The target, a DUF4252 domain-containing protein from Flavobacteriaceae, had the sequence: MKKLFLFFGIAIILSSCASHTPYDTFREENEEEITFSINASNFLVNMFVDKSDLQEFKSVVSGIKKYRVLVGSDYAEELNHRFDDLVNTKGYERLFYVKKNGENVQLYLYKRHNKIKEVICKIKGDENFVVLSAQGNIKVKDVDKLMNEFLAEN

The starting design, an 88-residue minibinder with three helices, had the sequence: MSEKIIEAIIEIILDTLHELVKTIKHSIAVAIEAIPIAIIIIIVFVVTSSNDENEEVSEKREKFAYKKAKKAYKRFKKRIKKKEKKKR

This is the structural model for those sequences.
Amino acid sequence: MKKLFLFFGIAIILSSCASHTPYDTFREENEEEITFSINASNFLVNMFVDKSDLQEFKSVVSGIKKYRVLVGSDYAEELNHRFDDLVNTKGYERLFYVKKNGENVQLYLYKRHNKIKEVICKIKGDENFVVLSAQGNIKVKDVDKLMNEFLAEN
Amino acid sequence: MSEKIIEAIIEIILDTLHELVKTIKHSIAVAIEAIPIAIIIIIVFVVTSSNDENEEVSEKREKFAYKKAKKAYKRFKKRIKKKEKKKR
Repeated sequence: MKKLFLFFGIAIILSSCASHTPYDTFREENEEEITFSINASNFLVNMFVDKSDLQEFKSVVSGIKKYRVLVGSDYAEELNHRFDDLVNTKGYERLFYVKKNGENVQLYLYKRHNKIKEVICKIKGDENFVVLSAQGNIKVKDVDKLMNEFLAEN
Repeated sequence: MSEKIIEAIIEIILDTLHELVKTIKHSIAVAIEAIPIAIIIIIVFVVTSSNDENEEVSEKREKFAYKKAKKAYKRFKKRIKKKEKKKR
């Protein structure tokens, strides 16, 4: 029953990947409009990044599973419109919106059950659409703990 | 939140994102090393965006967050310049 075992294994893997966010759907639906994207697991990042650069933030960084960059220069207006629709209708919380030198910068959080599942920063310029994101399972109390550790160190 | 401190943190975020976009267009390998540091700067802002009823504690958190974001930005710039120098 190799076929049944393989099918069962696939079902388990799909269930374990329940960290799918609405931004993942956005990336999948707009794949043809994306100029390029970078997906880097936490494991890959740890291979390239000097650990001393991240040591201060270890309690929060340990909750990040993926770092991602998306660039959509050719379809910046269309992608920006669809992205704004996504974040306005799918439960993202906007932390700020700033326009400077013709570029819009917006920061979003996706929170579920007192955990930050995704942090997204979008840059929209005339010829640029760039989204930087971190996805994972960051406990809000670990963010508070990090700030308290910084205050105690001073 | 103090408007002045928040504006300073936002400037750091903007500068970081501008440099990251330029770095990505120039060298994806260099950008991969800079991405986690850029995320850390953003996470620092998330911490300062937590509403706190005690304004004295909130202002101390904002000033401290600014110092950490500025320090992280300097490391980010150092990483980009180090890799560009090594590439030449």

The site was a broad, mostly hydrophobic surface formed by the target's strands and neighbouring helices. Binder helix 1 lay on the strands, around target V98, V105 and I123. Helix 2 met both strands and helices, including target V60, Y67, L132 and V143. Helix 3 paired its lysines and arginines with an acidic rim that included target D50, D53, E56 and D144. All structures and binding changes described here were computational predictions, not experimental observations.

Step 1, I10F+I37N+K71H, ranked worse than the starting design. Binder I10 had rested on target V98, K71 had formed a salt bridge with target E56, and I37 had no stable partner. The mutant could not be placed reliably on the target, leaving the cause unresolved.

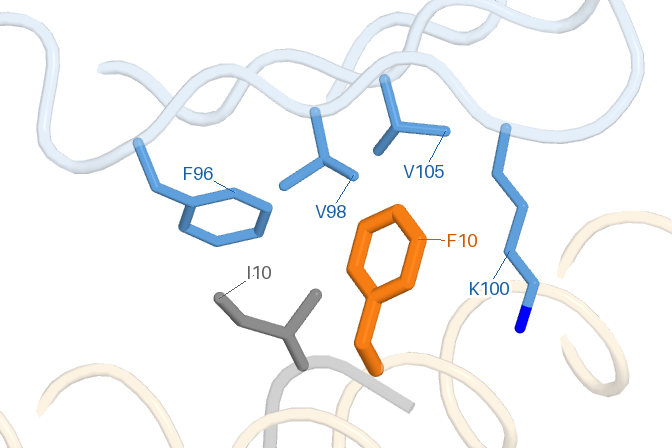
Binder mutation I10F with target F96, V98, K100 and V105, the old side chain in gray, the new one in orange and the target residues in blue. Here and below, any dashes link polar atoms that lie close in one sampled model; the text goes by what most predictions agree on, which may be fewer bonds.

Step 2, L14P+L17F+E33S+A38S, was predicted to be deleterious. Binder L14 and L17 had covered target K100, V105, C121 and I123, while E33 had met target F48 and A38 had grazed target L132. A proline could have disrupted helix 1, but the modelled complex was too uncertain to show this.

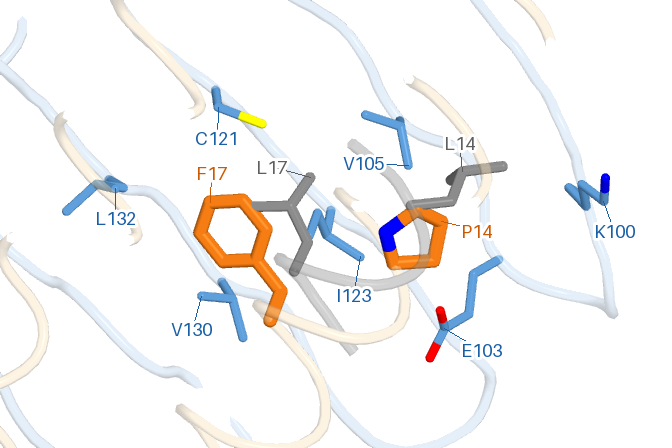
L14P and L17F beside target K100, V105, C121 and I123.

Step 3, I35L+F45H+K68N+R79Q, gave a predicted loss. Binder I35 had contacted target Y67 and V69, and F45 had contacted target F96 and L107. K68N and R79Q removed charges that had paired with the acidic rim. No dependable pose emerged, so either the packing or the charge changes could have been responsible.

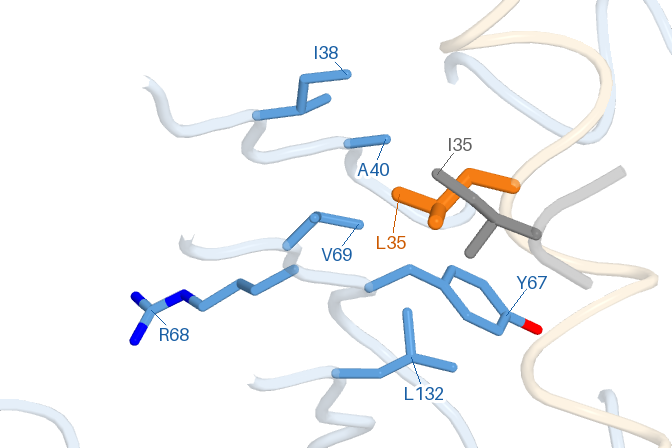
I35L among target I38, Y67, V69 and L132.

Step 4, K25N+I42V+R61M+K71I, was expected to reduce affinity, and the starting design was retained. Binder R61 and K71 had formed salt bridges with target D144 and E56, I42 had lain against target L107 and C121, and K25 had only brushed target N128. Losing the charges or shortening I42 may have mattered, although the mutant's placement was uncertain.

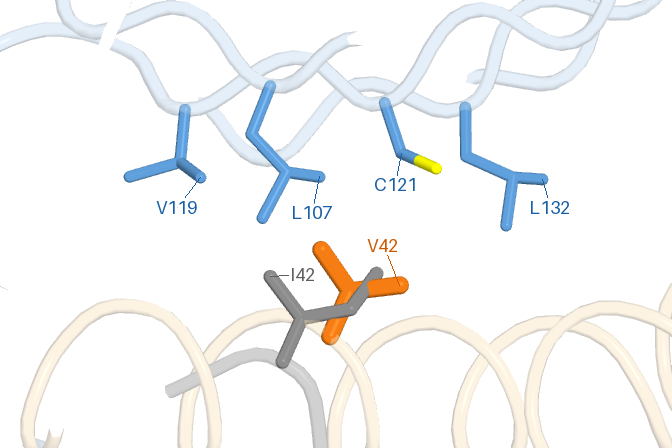
I42V with target L107, V119, C121 and L132.

Step 5, A29P+I40M+V47T+K68I, was predicted to strengthen binding and became the best design so far. Binder M40 kept target F57 and V61 and added V60, suggesting that a longer, flexible side chain suited this hydrophobic patch. Binder I68 gave up salt bridges to target E56 and E153 but contacted M147 as well as F150. Binder T47 stayed on target V143, and P29 had no consistent contact. No single mutation could be credited.

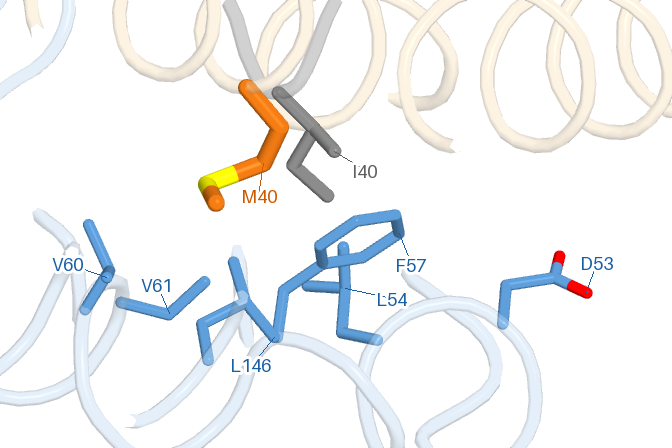
I40M near target F57, V60 and V61.

Step 6, L17F+E33K, ranked worse than the step 5 design. Binder F17 kept target I123 but exchanged C121 and L132 for V130, perhaps because the ring fitted the strands less closely than leucine. Binder K33 scarcely reached target F48, whereas E33 had lain against both F48 and V49 of the target.

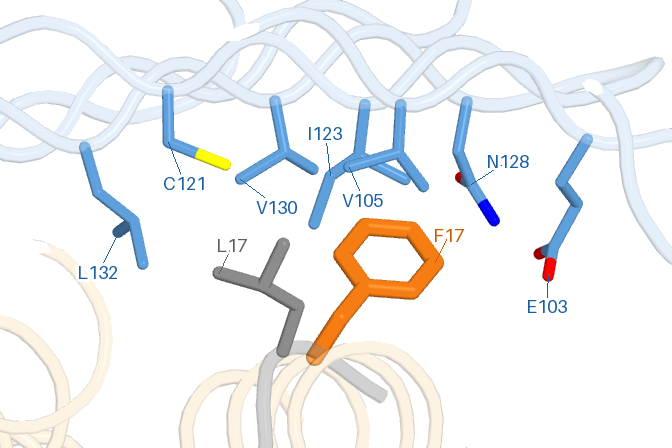
L17F with target C121, I123, V130 and L132.

Step 7, L17R+I39V+I42A, was predicted to weaken binding. Binder R17 formed a salt bridge with target E103 and a hydrogen bond with target N128, but the binder moved and its H18 lost the hydrogen bond to E103. The smaller V39 left target Y67, L132 and S133, and A42 left target C121 and L132. The new polar contacts apparently did not make up for the lost packing.

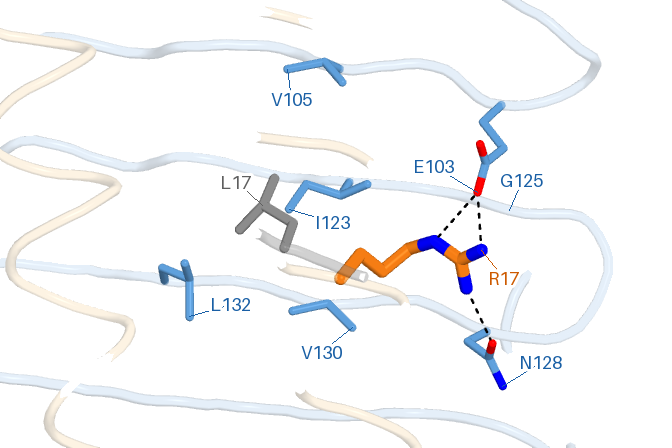
L17R with target E103, I123, N128 and V130.

Step 8, E19N+S50Y, gave a predicted gain and was carried forward. Binder S50, in helix 2, had lacked a stable partner, whereas Y50 lay against target L95, L109 and K111 and hydrogen-bonded to K111. Tyrosine offers both a ring and a hydroxyl to such a mixed surface. Binder position 19 stayed out of contact, making S50Y the likelier contributor, though it was not tested alone.

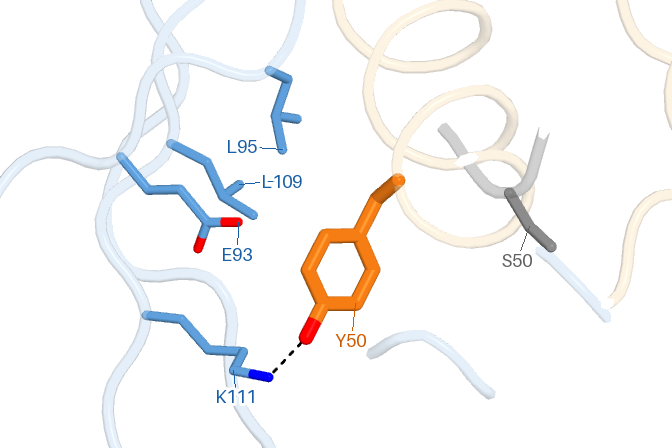
S50Y with target E93, L95, L109 and K111, the old binder superposed on the new pose.

Step 9, I10V+I24T, was predicted to be deleterious relative to the step 8 design. Binder V10 touched target F96, K100 and V105 in addition to V98, but T24 lost the contact that I24 had made with target F36. The smaller, more polar threonine may have loosened that end of helix 1.

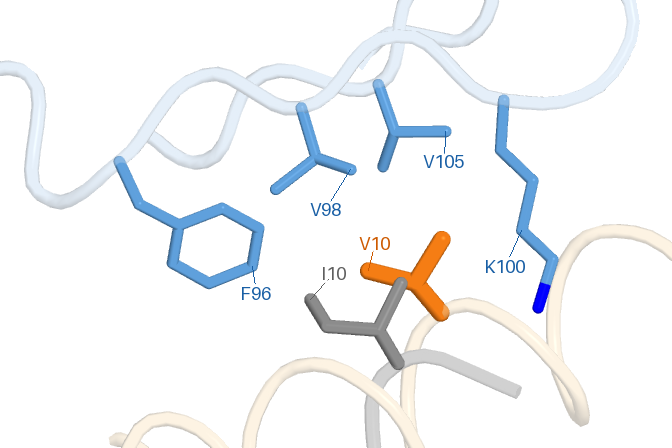
I10V beside target F96, V98, K100 and V105.

Step 10, S49L+N51E, was expected to enhance affinity and became the best design so far. Neither original residue had engaged the target consistently. Binder L49 now reached target L95, plausibly extending the hydrophobic patch beside binder Y50, while E51 remained without a partner. Binder I43 also gained a contact with target I138.

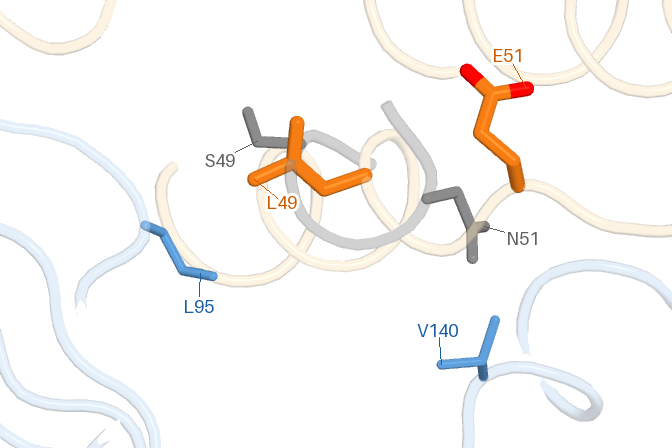
S49L and N51E with target L95 and V140.

Step 11, I35F+I43A+V44S, ranked far worse than the step 10 design. Binder I43 had sat among target V60, V119 and I138, and alanine kept none of these contacts. Binder F35 traded target I38 for Y67, R68 and L132, and S44 only skimmed target F57. Unfilled hydrophobic space at position 43 was one plausible cause, and binder Y50 also lost packing against target L109 and K111.

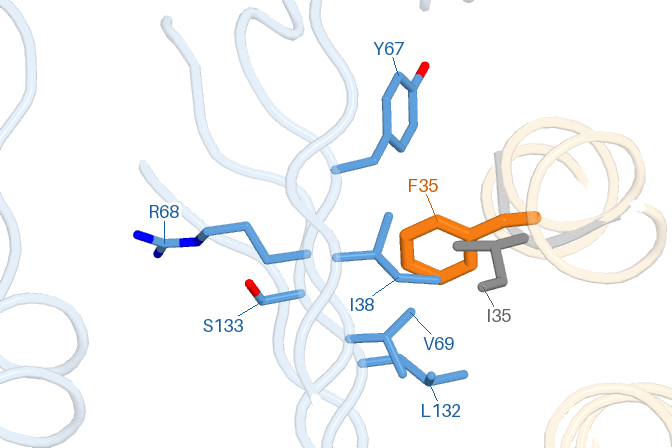
I35F among target I38, Y67, R68, V69 and L132.

Step 12, I6V+I43A, produced a predicted loss. Binder position 6 had no lasting contact before or after. Binder A43 made only glancing contact with target V61, I64 and V119, and the binder shifted, separating its M40 from target V61 and its T47 from target V143.

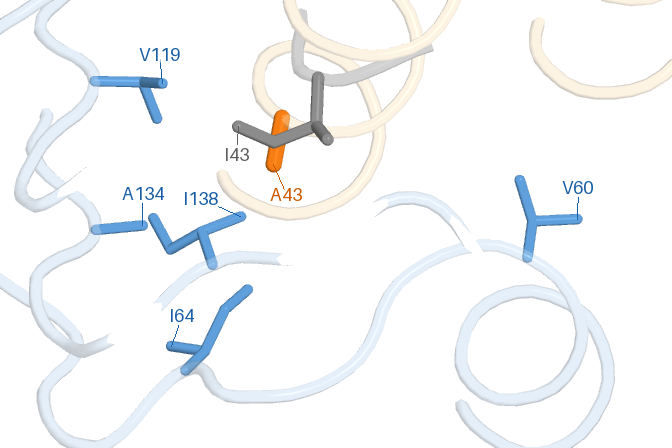
I43A with target V60, I64, V119 and I138.

Step 13, I43A+K87N, was predicted to weaken binding. Binder position 87 lay in a loop and contacted the target in neither form. A43 again gave up the isoleucine's packing, and the pose moved with similar losses. Together, steps 12 and 13 pointed to I43A as the cause, suggesting that the larger side chain helped seat helix 2.

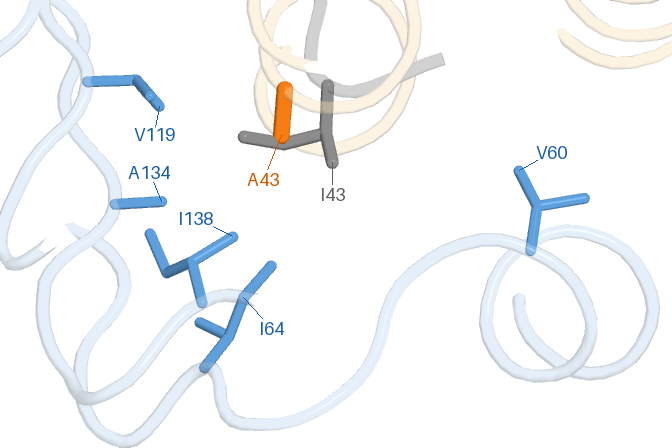
I43A beside target V60, V119, A134 and I138.

Step 14, I39L+V46W, ranked worse. Binder W46 kept target L95 and V119 and added L109, I116 and V140, while L39 lost target A134. Binder I43 also parted from target V60 and I138, and Y50 lost its packing on target K111. The bulky tryptophan may have made its contacts at its neighbours' expense.

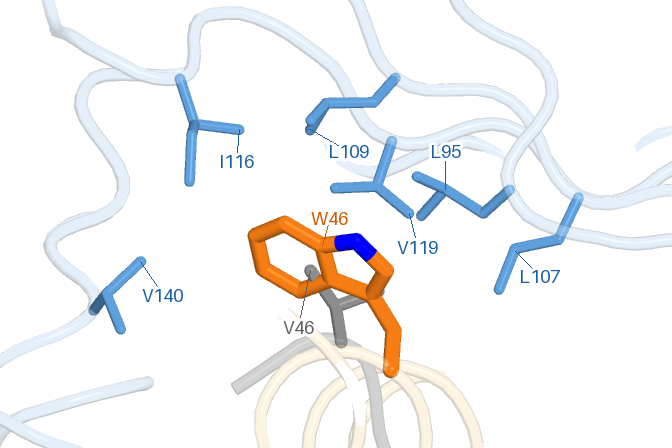
V46W among target L95, L109, I116, V119 and V140.

Step 15, L17A+I24V+I39K+L49F, gave a large predicted loss. Binder K39 kept target Y67 but lost L132, S133 and A134, and its charge was probably ill suited to this largely nonpolar site. Binder A17 lost target L132, V24 made only marginal contacts, and F49 moved from target L95 to F96. The whole binder shifted, and the individual effects could not be separated.

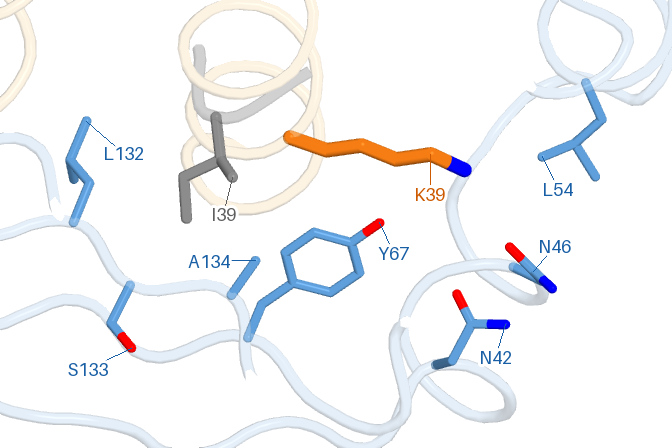
I39K with target Y67, L132, S133 and A134.

Step 16, V44Y+D52E+R61W+R79M, was expected to reduce affinity sharply. D52E relieved a close approach of like charges at target D144, but R61W removed the salt bridge to that same residue. Binder Y44 reached target F57 and V60, and M79 met target D53 instead of F48. In the altered pose, binder M40, I43 and T47 each lost packing, possibly displaced by the new aromatic side chains.

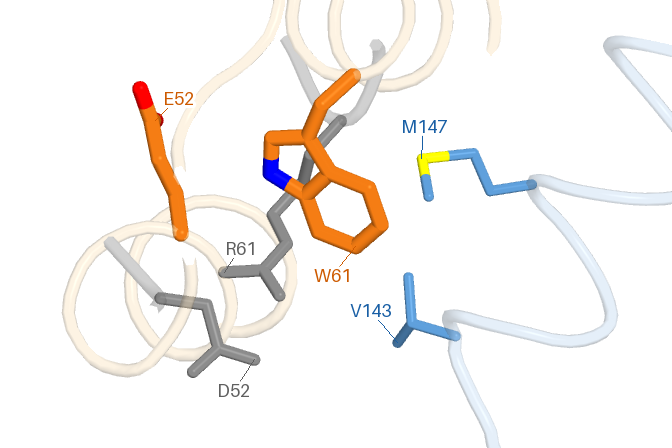
R61W and D52E with target V143 and M147, the old binder superposed on the new pose.

Step 17, I37V+R79Y, ranked far worse, leaving the step 10 design in place. Binder position 37 exchanged a faint contact with target L54 for a faint one with target F48, and Y79 lay on F48 as the arginine had. These small differences did not explain the size of the predicted loss.

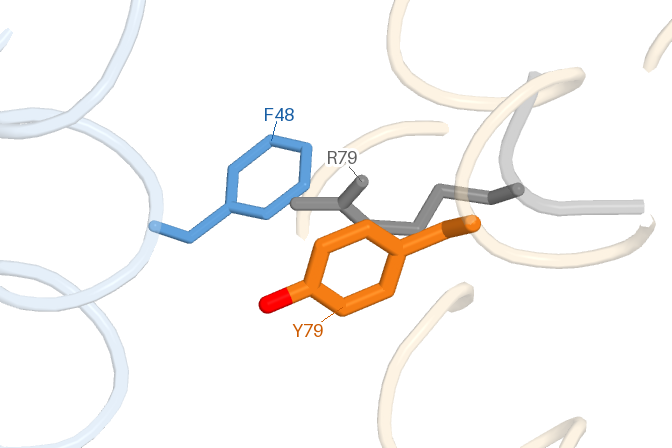
R79Y beside target F48.

Step 18, E3R+E11D+I37L, was predicted to strengthen binding greatly and was kept. Where binder I37 had hardly reached target L54, L37 rested against both L54 and F57, suggesting that leucine's branching fitted this helical surface better. Binder D11 preserved the salt bridge to target K100, and R3 had no stable contact. I37L made the clearest local change, but its contribution was not isolated.

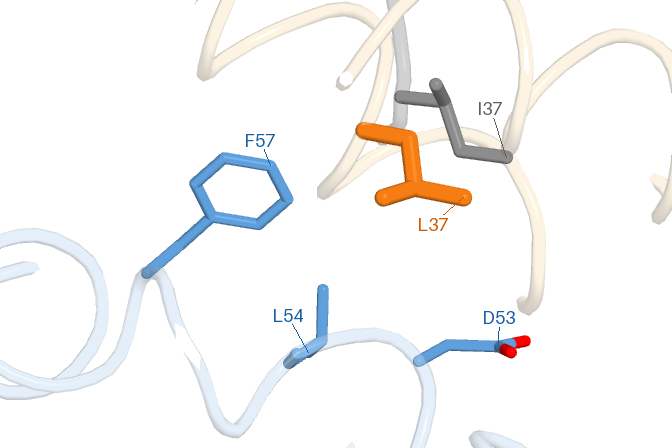
I37L with target D53, L54 and F57.

The step 18 design was the best overall and ranked far better than the start, with a confidently predicted interface. It combined the mutations of steps 5, 8, 10 and 18 in the sequence: MSRKIIEAIIDIILDTLHNLVKTIKHSIPVAIEAIPLAIMIIIVFVTTLYEDENEEVSEKREKFAYKIAKKAYKRFKKRIKKKEKKKR

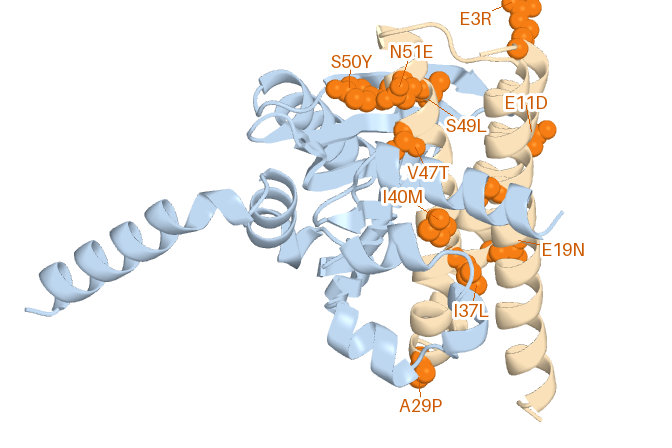
The whole final complex, with the target in pale blue, the binder in pale orange and the side chains that differ from the start as orange spheres.

Overall, the predictions favored a binder whose helix 2 carried the interface with closely fitted hydrophobic side chains. The evidence was clearest for binder I43, facing target V60 and I138. The best design also kept I35, I39, I42 and V46 on the target's strands, placed L37 and M40 against the target helices around F57, and extended to target L95 and K111 through L49 and Y50. Helix 1 contributed aliphatic I10, L14, L17 and I24, with D11 and H18 making polar contacts to target K100 and E103. Helix 3 set nonpolar F64 and I68 near target L146, and basic R61, K71, R75 and R79 along the acidic rim.

Although mutations were always assessed in combination, the predictions disfavored designs that shortened binder L17, I24, I39, I42 or I43, put a charge at position 17 or 39, or removed the basic residue at 61, 71 or 79. They also disfavored designs with aromatic rings in place of already packed aliphatic residues, and favored those that added hydrophobic contact at the edges while keeping the centre of helix 2 seated.